# Fitting an antibody to a four-helix bundle

The surface this antibody covers is a short loop and the neighbouring helices of a four-helix bundle protein from Alphaproteobacteria. It mixes hydrophobic side chains with arginines and glutamates. The binder is an Fv, made of paired heavy and light variable domains.

Target: MTLAESCYAFTKPFPREEMFGLTSQIRRAAASVAANIAEGHGRESTVSFVHFLRIAQGSLKELETHLLPSGRVGLTQPEPLNAIVKRCESVGRQLRALIRSLQRRVEIEKGSR

Starting design: VH: QVQLVQSGAEVKKPGSSVKVSCKASGGTSNNYFVSWVRQAPGQGLEWMGWIDTFDGETNYAQKFQGRVIITADESSNTAYMELNSLKSEDTAVYYCAKIYHSYYKLSTGGYYAFLDIWGQGTMVTVSS VL: DIVLTQTPLSLPVSLGDQASISCRSSQSLLYRYGSTYLHWYLQKPGQSPKLLIYKISNRASGVPDRFSGSGSGTDFTLKISRVEAEDLGVYFCSQLSRDAEFTFGAGTKLELK

Computed backbone of the complex, before any changes:
């Protein structure tokens, strides 16, 4: 299950009054992470790919910023919140590792010139 | 500066359907909520429903549930409102309006949302 | 279903008069975080409605300070300290419900005597 799918499920029980608040903002941020990873993967340039992965990192940070208030104002139980936060942390580690690997590839390409 | 431009006036017979368009221009994305509100001649404002153009989620007023269909086409930045089984009581000006909603903040108790930018209105006349 | 009752339905004035318009809600509009989504719109003759006041007392951009909103719970008031010609039209109170639905009062027509 993707992070975006998990965030839709996570926000589904939220009261309708949050539709213009935390529900929409969590869903949009989660979808943006996935969209930027996919856009970067479709690029031919390693530099371009890294660029979109860094945008995805920004979207992930935004998502985490919205998840915190949902617990504090009582919209969710601790267990679902902790699960989603762990998914965000896992995606964050994967993004950093991939960016580090691609940056090394860029350095090798410059050196071979 | 977003602008909402609606399709032109229509004359319809009872029992038919109408589909009004609302094109957004001057904005940066399709990621907004569009609400539909109507006003019968000499009467007040009546909310019909809204759509989240991001994912197509809708919310309809109970009075119109089953007769109204609100849709969006992200490729053209256009929202649509279709009202079926028209009656003479459906004669009205139909408005689209963009819902503004603020960034969520704990310090201000959440968010605020209202009907910010309105289209020019579309007169729909239902007569024999 | 929340019903908003406006009084008066028609308010004849002379230019320079003070005007006062009431909006009463069938239910409290106080949200769990102290927010109240009670708004005022002005529809001038031949025009679309425009936001005038949001969340009881906050003036929209470009709205002169002769307009003020107040109230809490179920009773709300819009005041105009000195009516000018451009203030003529129909004033609607409106609310955003906990089910993410909008409703409107019947309107108050501000018109010359």
């Amino acid at each position: 299950m993707t992070l975006a799918e998990s965030c839709y499920a996570f926000t589904k029980p939220f009261p309708r009054e949050e539709m213009f608040g935390l529900t929409s903002q969590i869903r949009r941020a989660a979808a943006s992470v996935a969209a930027n990873i996919a856009e970067g993967h479709g690029r031919e340039s390693t530099v371009s790919f890294v660029h979109f992965l860094r945008i995805a990192q920004g979207s992930l940070k935004e998502l985490e910023t919205h998840l915190l208030p949902s617990g504090r104002v009582g919209l969710t139980q601790p267990e679902p919140l902790n699960a989603i936060v762990k998914r965000c942390e896992s995606v964050g580690r994967q993004l950093r590792a991939l960016i580090r690997s691609l940056q090394r590839r860029v350095e090798i390409e410059k050196g071979s010139r | 500066q977003v602008q909402l431009v609606q399709s032109g006036a229509e004359v319809k017979k009872p029992g038919s359907s109408v589909k009004v368009s609302c094109k957004a221009s001057g904005g940066t994305s399709n990621n907004y909520f569009v609400s539909w509100v109507r006003q019968a001649p000499g009467q007040g404002l009546e909310w019909m429903g809204w759509i989240d153009t991001f994912d197509g989620e809708t919310n309809y007023a109970q009075k119109f549930q089953g007769r109204v269909i609100i849709t969006a086409d992200e490729s053209s930045n256009t929202a649509y409102m279709e009202l079926n089984s028209l009656k003479s009581e459906d004669t009205a000006v139909y408005y689209c309006a963009k819902i503004y909603h603020s960034y969520y903040k704990l310090s201000t108790g959440g968010y605020y949302a209202f009907l910010d930018i309105w289209g020019q209105g579309t007169m729909v006349t239902v007569s024999s | 279903d929340i019903v908003l009752t406006q009084t008066p339905l028609s308010l004849p004035v002379s230019l320079g008069d003070q005007a006062s318009i009431s909006c009463r809600s069938s239910q409290s509009l106080l949200y769990r975080y102290g927010s109240t989504y009670l708004h005022w719109y002005l529809q001038k003759p031949g025009q679309s409605p425009k936001l005038l006041i949001y969340k009881i007392s906050n003036r929209a951009s470009g709205v002169p300070d002769r307009f003020s909103g107040s109230g809490s719970g179920t009773d709300f008031t819009l005041k105009i300290s000195r009516v000018e010609a451009e203030d003529l039209g129909v004033y609607f109170c409106s609310q955003l419900s906990r089910d993410a639905e909008f409703t409107f009062g019947a309107g108050t027509k501000l018109e010359l005597k």

Nothing here is measured: every structure and every effect on binding is a computed prediction.

Binder residues carry H: for heavy or L: for light, and target residues have no prefix. Numbering runs sequentially along each chain and follows no antibody scheme. Each mutant is built from and compared with the reference, the best design so far.

## 1. H:F54Y and H:Y111T

Do H:F54Y and H:Y111T strengthen binding to the target?

Result: No, predicted binding gets weaker, and the reference stays.

In the reference, H:F54 lies against R27, R28 and A31, while H:Y111 covers F20 and G21 and hydrogen-bonds to the E17 backbone. The mutant cannot be placed reliably. Threonine may be too short to cover the loop, but either change could be responsible.

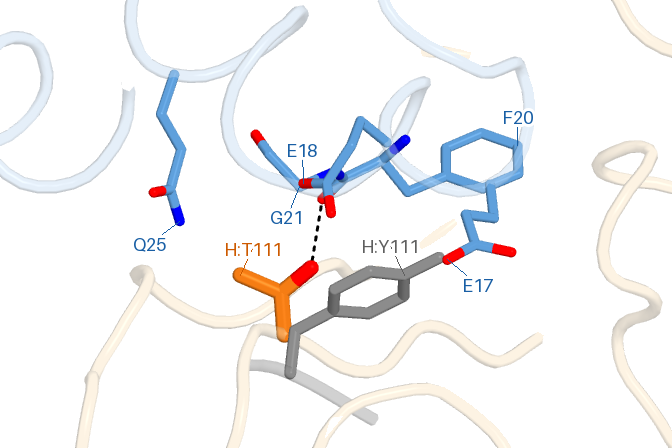
H:Y111T near E17, F20 and G21, with the old side chain gray, the new one orange and target residues blue. Each close-up shows one of several predicted models, with close polar atoms joined by dashes; only those that persist from model to model count as bonds in the text.

## 2. H:Y32R and H:Y111F

Would ordering H:Y32R with H:Y111F give you a better binder?

Result: No, a worse binder is predicted, so neither change is kept.

H:Y32 only grazes R28, and an arginine there might be repelled by it. H:Y111F keeps the ring but removes the hydroxyl, and so the means of bonding to the E17 backbone. The mutant's placement is uncertain, and the two effects cannot be separated.

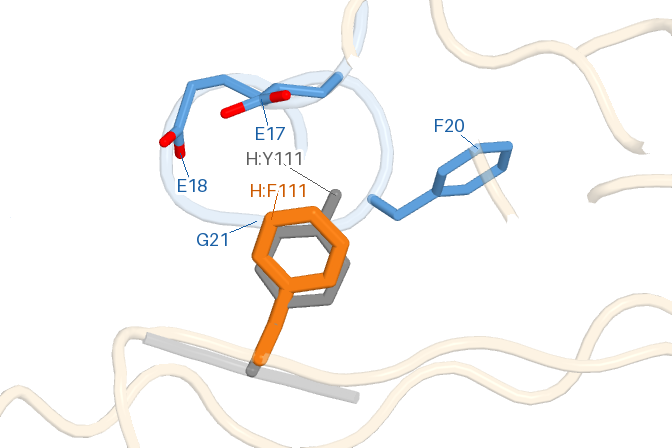
H:Y111F beside E17, E18, F20 and G21.

## 3. L:R32S

What is the net effect of L:R32S on binding?

Result: A predicted net loss, which leaves the reference unchanged.

L:R32 just brushes P15 and E17, and the mutant yields no trustworthy structure, so contacts explain little. The long, positive arginine may suit the acidic E17 and E18 better than serine does.

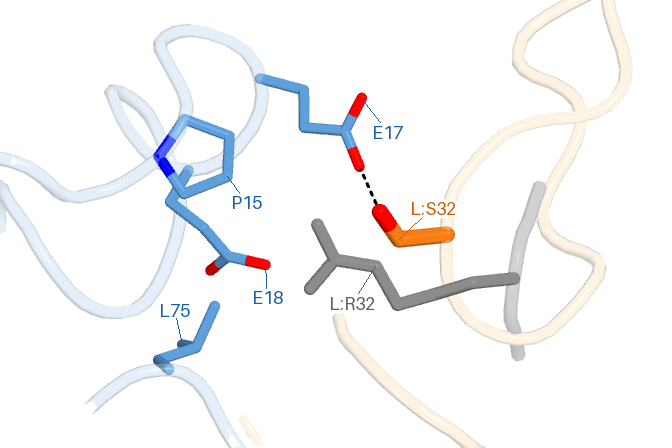
L:R32S near P15, E17, E18 and L75.

## 4. H:H101M

A quick check on H:H101M: gain, loss or wash?

Result: A predicted gain, and this mutant becomes the reference.

The histidine rests against F20 and hydrogen-bonds to its backbone. Methionine keeps the packing and gives up the bond. Its flexible side chain may fit this space better than the rigid ring, enough to repay the lost bond.

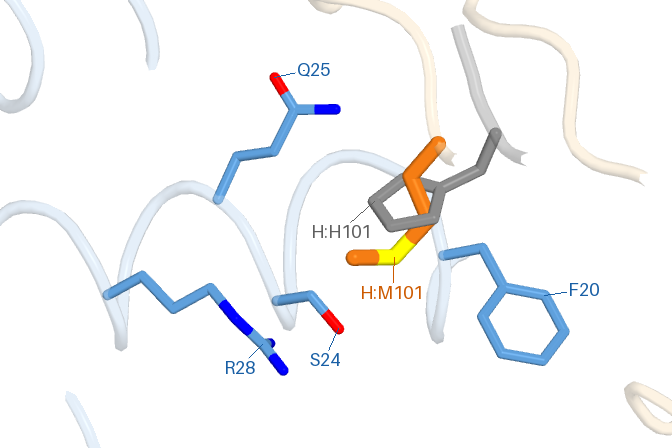
H:H101M among F20, S24, Q25 and R28.

## 5. H:Y111F and L:Y31N

Does pairing H:Y111F with L:Y31N strengthen binding?

Result: Yes, modelled binding is stronger, and both changes carry forward.

H:F111 loses the bond to E17 but still covers F20 and G21, and now E18 as well. L:Y31 skims E17, whereas L:N31 has no lasting contact. Elsewhere, H:E57 gains contact with M19 and L:R32 bonds to the V73 backbone, while H:F33 leaves S24 and H:Y103 leaves E62.

Neither change earns sole credit. Still, the hydroxyl of H:Y111 looks dispensable, which casts suspicion on H:Y32R in mutant 2.

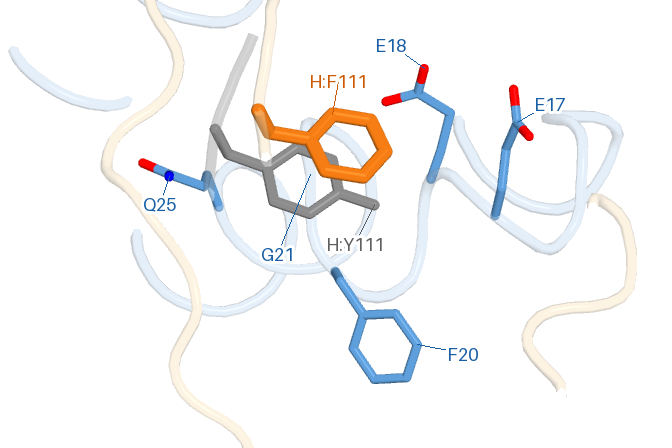
H:Y111F with E17, E18, F20, G21 and Q25.

## 6. L:R32S

Would L:R32S give you a better binder on this reference?

Result: No, it is expected to bind worse, and the arginine stays.

Here L:R32 hydrogen-bonds to the V73 backbone and leans on L75. Serine manages only a faint touch on E17. Losses in both backgrounds suggest that this position needs reach, charge or both.

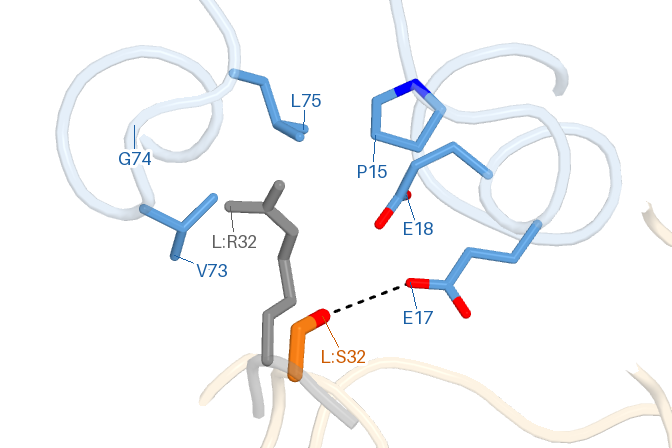
L:R32S near E17, V73 and L75.

## 7. H:W50F and L:F102V

What is the net effect of combining H:W50F and L:F102V?

Result: A large net loss in predicted binding, so both are dropped.

H:F50 still meets M19 and F20, as the tryptophan does, but L:V102 loses the phenylalanine's contact with F20. The H:D55 bond to Y8 and the H:L106 contact with V73 also go, although H:F33 regains S24 and L:R32 forms a salt bridge with E17. Shrinking both aromatic side chains probably loosens the pocket around F20.

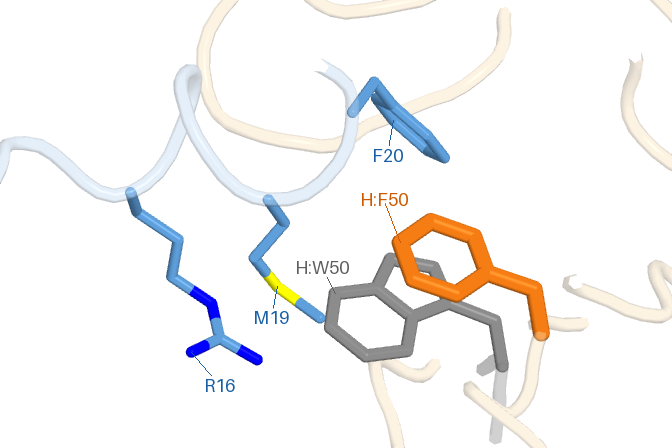
H:W50F beside R16, M19 and F20.

## 8. L:L96V and L:A100L

Is L:L96V with L:A100L a gain, a loss or a wash?

Result: A large predicted loss, and the reference stands.

L:L96 touches F20, and L:A100 sits against R16. No dependable arrangement emerges for the mutant. Valine could leave a gap beside F20, and leucine could crowd a space that suits alanine.

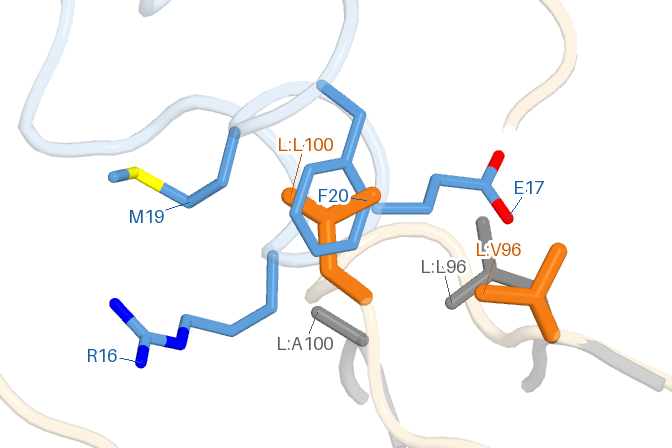
L:A100L and L:L96V near R16, M19 and F20, with the mutant laid onto the reference's pose.

## 9. H:N31Y and L:Y33M

Do H:N31Y and L:Y33M tighten binding?

Result: No, computed binding weakens, and neither is kept.

H:N31 hardly reaches R28, while the tyrosine spreads over S24, R27 and R28. H:F54 also gains Y8, and L:R98 forms a salt bridge with E17.

However, L:M33 loses the tyrosine's hydrogen bond to E18 and its packing against E18 and V73. The H:D52 salt bridge to R28, the H:D55 bond to Y8 and the H:E57 contact with M19 disappear too. The new contacts apparently cannot repay these losses.

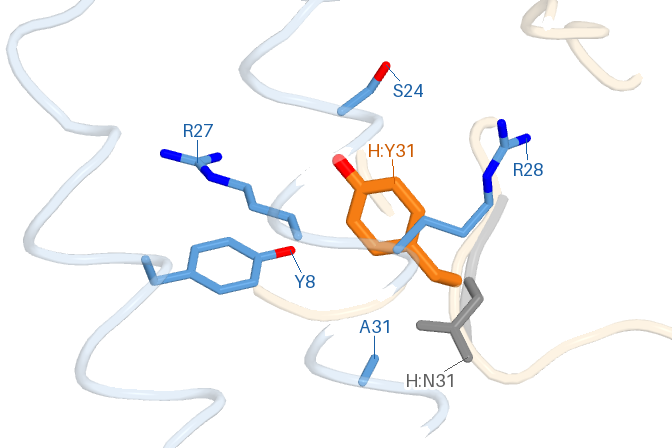
H:N31Y near S24, R27 and R28, with the old binder laid onto the new pose.

## 10. H:F111N and L:D99Q

Would ordering H:F111N with L:D99Q improve your binder?

Result: No, the prediction is a worse binder, so the reference holds.

H:N111 keeps G21 but loses E18 and F20. Both L:D99 and L:Q99 merely graze R16. L:R32 gains a salt bridge with E17, while H:L106 leaves V73 and L:A100 leaves R16. Together with mutant 1, this suggests that the loop prefers a ring at H:111, though neither mutant isolates that position.

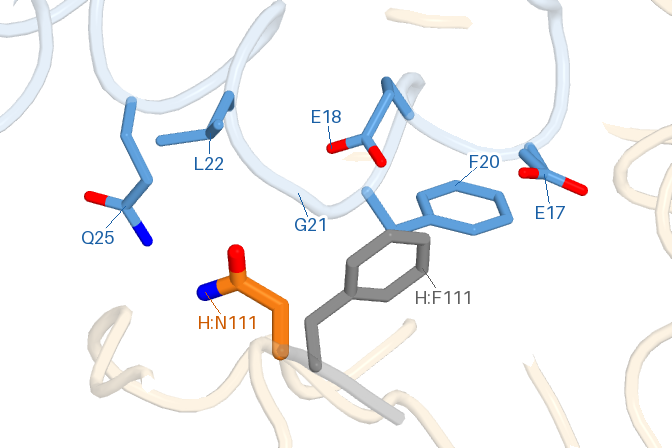
H:F111N beside E18, F20 and G21.

## 11. H:I99F and H:A113G

What is the net effect of H:I99F together with H:A113G?

Result: A large net loss in modelled binding, and both are discarded.

H:I99 and H:A113 both line the F20 pocket, and the mutant's position on the target is unresolved. Phenylalanine may intrude on the space F20 needs, while glycine removes a methyl group and may make the binder's loop floppier.

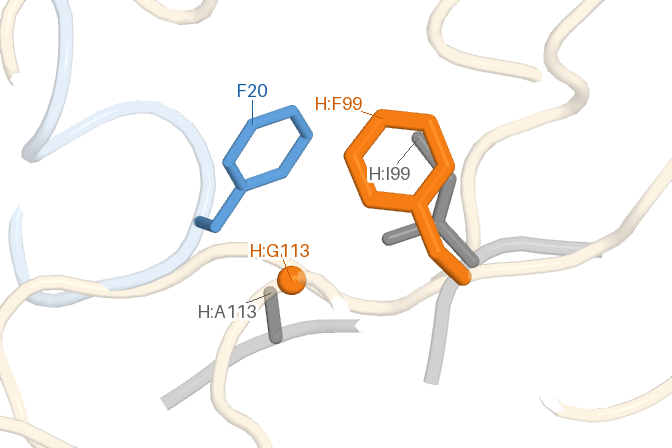
H:I99F and H:A113G around F20, with the mutant laid onto the reference's pose.

## 12. H:E57D and L:N31T

A quick check on H:E57D with L:N31T: gain, loss or wash?

Result: A predicted loss, so the reference remains.

H:E57 forms salt bridges with R16 and R27 and lies against M19. Aspartate has the same charge but is one carbon shorter, and it only skims R16 and M19. Neither L:N31 nor L:T31 holds the target steadily, so the lost reach is the likelier cause.

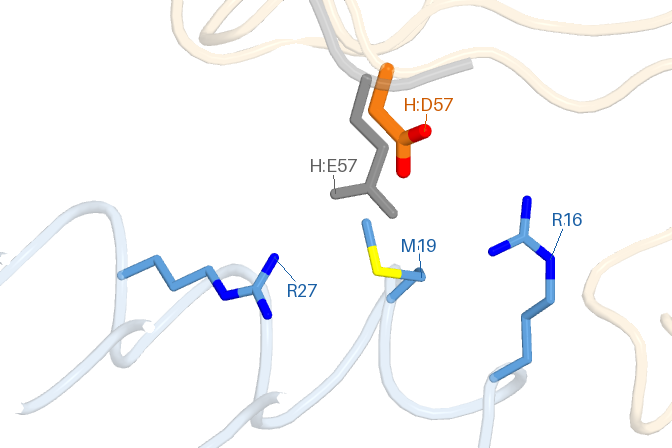
H:E57D with R16, M19 and R27.

## 13. H:M101Q and L:Y37M

Do H:M101Q and L:Y37M strengthen binding?

Result: Yes, predicted binding is stronger, and this mutant is the new reference.

Like methionine, glutamine is flexible and rests against F20, but its amide also hydrogen-bonds to the F20 backbone, S24 and R28. H:N31 gains contact with R28 and H:F33 with S24 and R28, while L:Y33 leaves V73.

The new bonds are a plausible explanation. Neither L:Y37 nor L:M37 makes a stable target contact, though an indirect effect is possible.

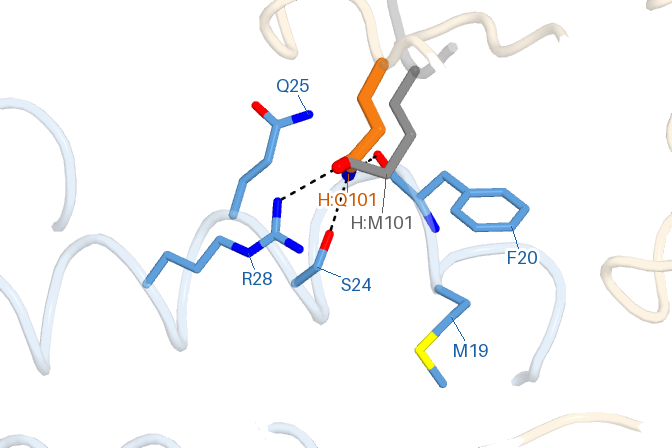
H:M101Q among F20, S24, Q25 and R28.

## 14. L:R32Y

Would L:R32Y give you a better binder than you have now?

Result: No, a worse binder is predicted, and the change is not kept.

In this reference, L:R32 lies along E17, making a salt bridge and a backbone hydrogen bond. Tyrosine touches E17, E18 and L75 and bonds to E18, but it has no charge. H:F111 gains E17, while L:R98 loses its E17 salt bridge, H:F33 leaves R28 and H:Y103 leaves E62. Charge seems to matter more here than bulk.

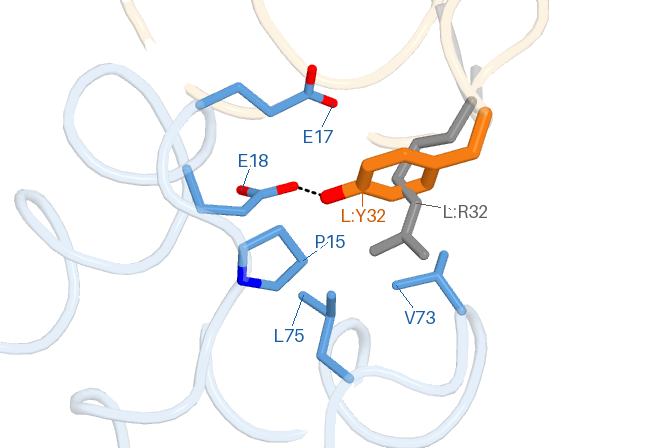
L:R32Y near E17, E18 and L75.

## What this target wants

The best design is mutant 13, predicted to bind far better than the start. It carries H:H101Q, H:Y111F, L:Y31N and L:Y37M.

Final design: VH: QVQLVQSGAEVKKPGSSVKVSCKASGGTSNNYFVSWVRQAPGQGLEWMGWIDTFDGETNYAQKFQGRVIITADESSNTAYMELNSLKSEDTAVYYCAKIYQSYYKLSTGGFYAFLDIWGQGTMVTVSS VL: DIVLTQTPLSLPVSLGDQASISCRSSQSLLNRYGSTMLHWYLQKPGQSPKLLIYKISNRASGVPDRFSGSGSGTDFTLKISRVEAEDLGVYFCSQLSRDAEFTFGAGTKLELK

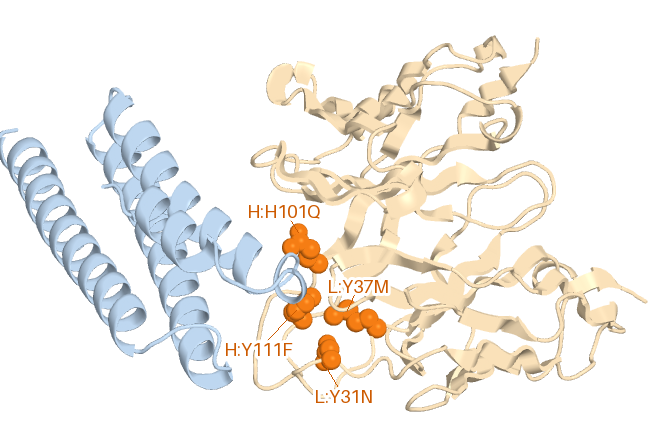
The whole final complex, with the target pale blue, the binder pale orange and the side chains that differ from the start as orange spheres.

The predictions favor a snug hydrophobic pocket around F20, built from aromatic H:F33, H:W50, H:F111 and L:F102, aliphatic H:I99 and L:L96, and small H:A113 and L:A100. At its edge, they favor a flexible side chain at H:101, with glutamine adding bonds to the target's loop and helix. H:Y103, H:Y104 and H:L106 extend the packing along the helix running from E62 to V73.

Around this core, the predictions favor opposite charges with enough reach: H:D52, H:D55 and H:E57 facing the target's arginines, and L:R32 and L:R98 facing E17. Nearby, L:Y33 supplies a hydrogen bond to E18.

They argue against shortening H:E57, removing the charge of L:R32, placing a small polar residue at H:111, or trading established polar bonds for extra packing. Above all, they argue against resizing the pocket's lining, since every large predicted loss includes such a change.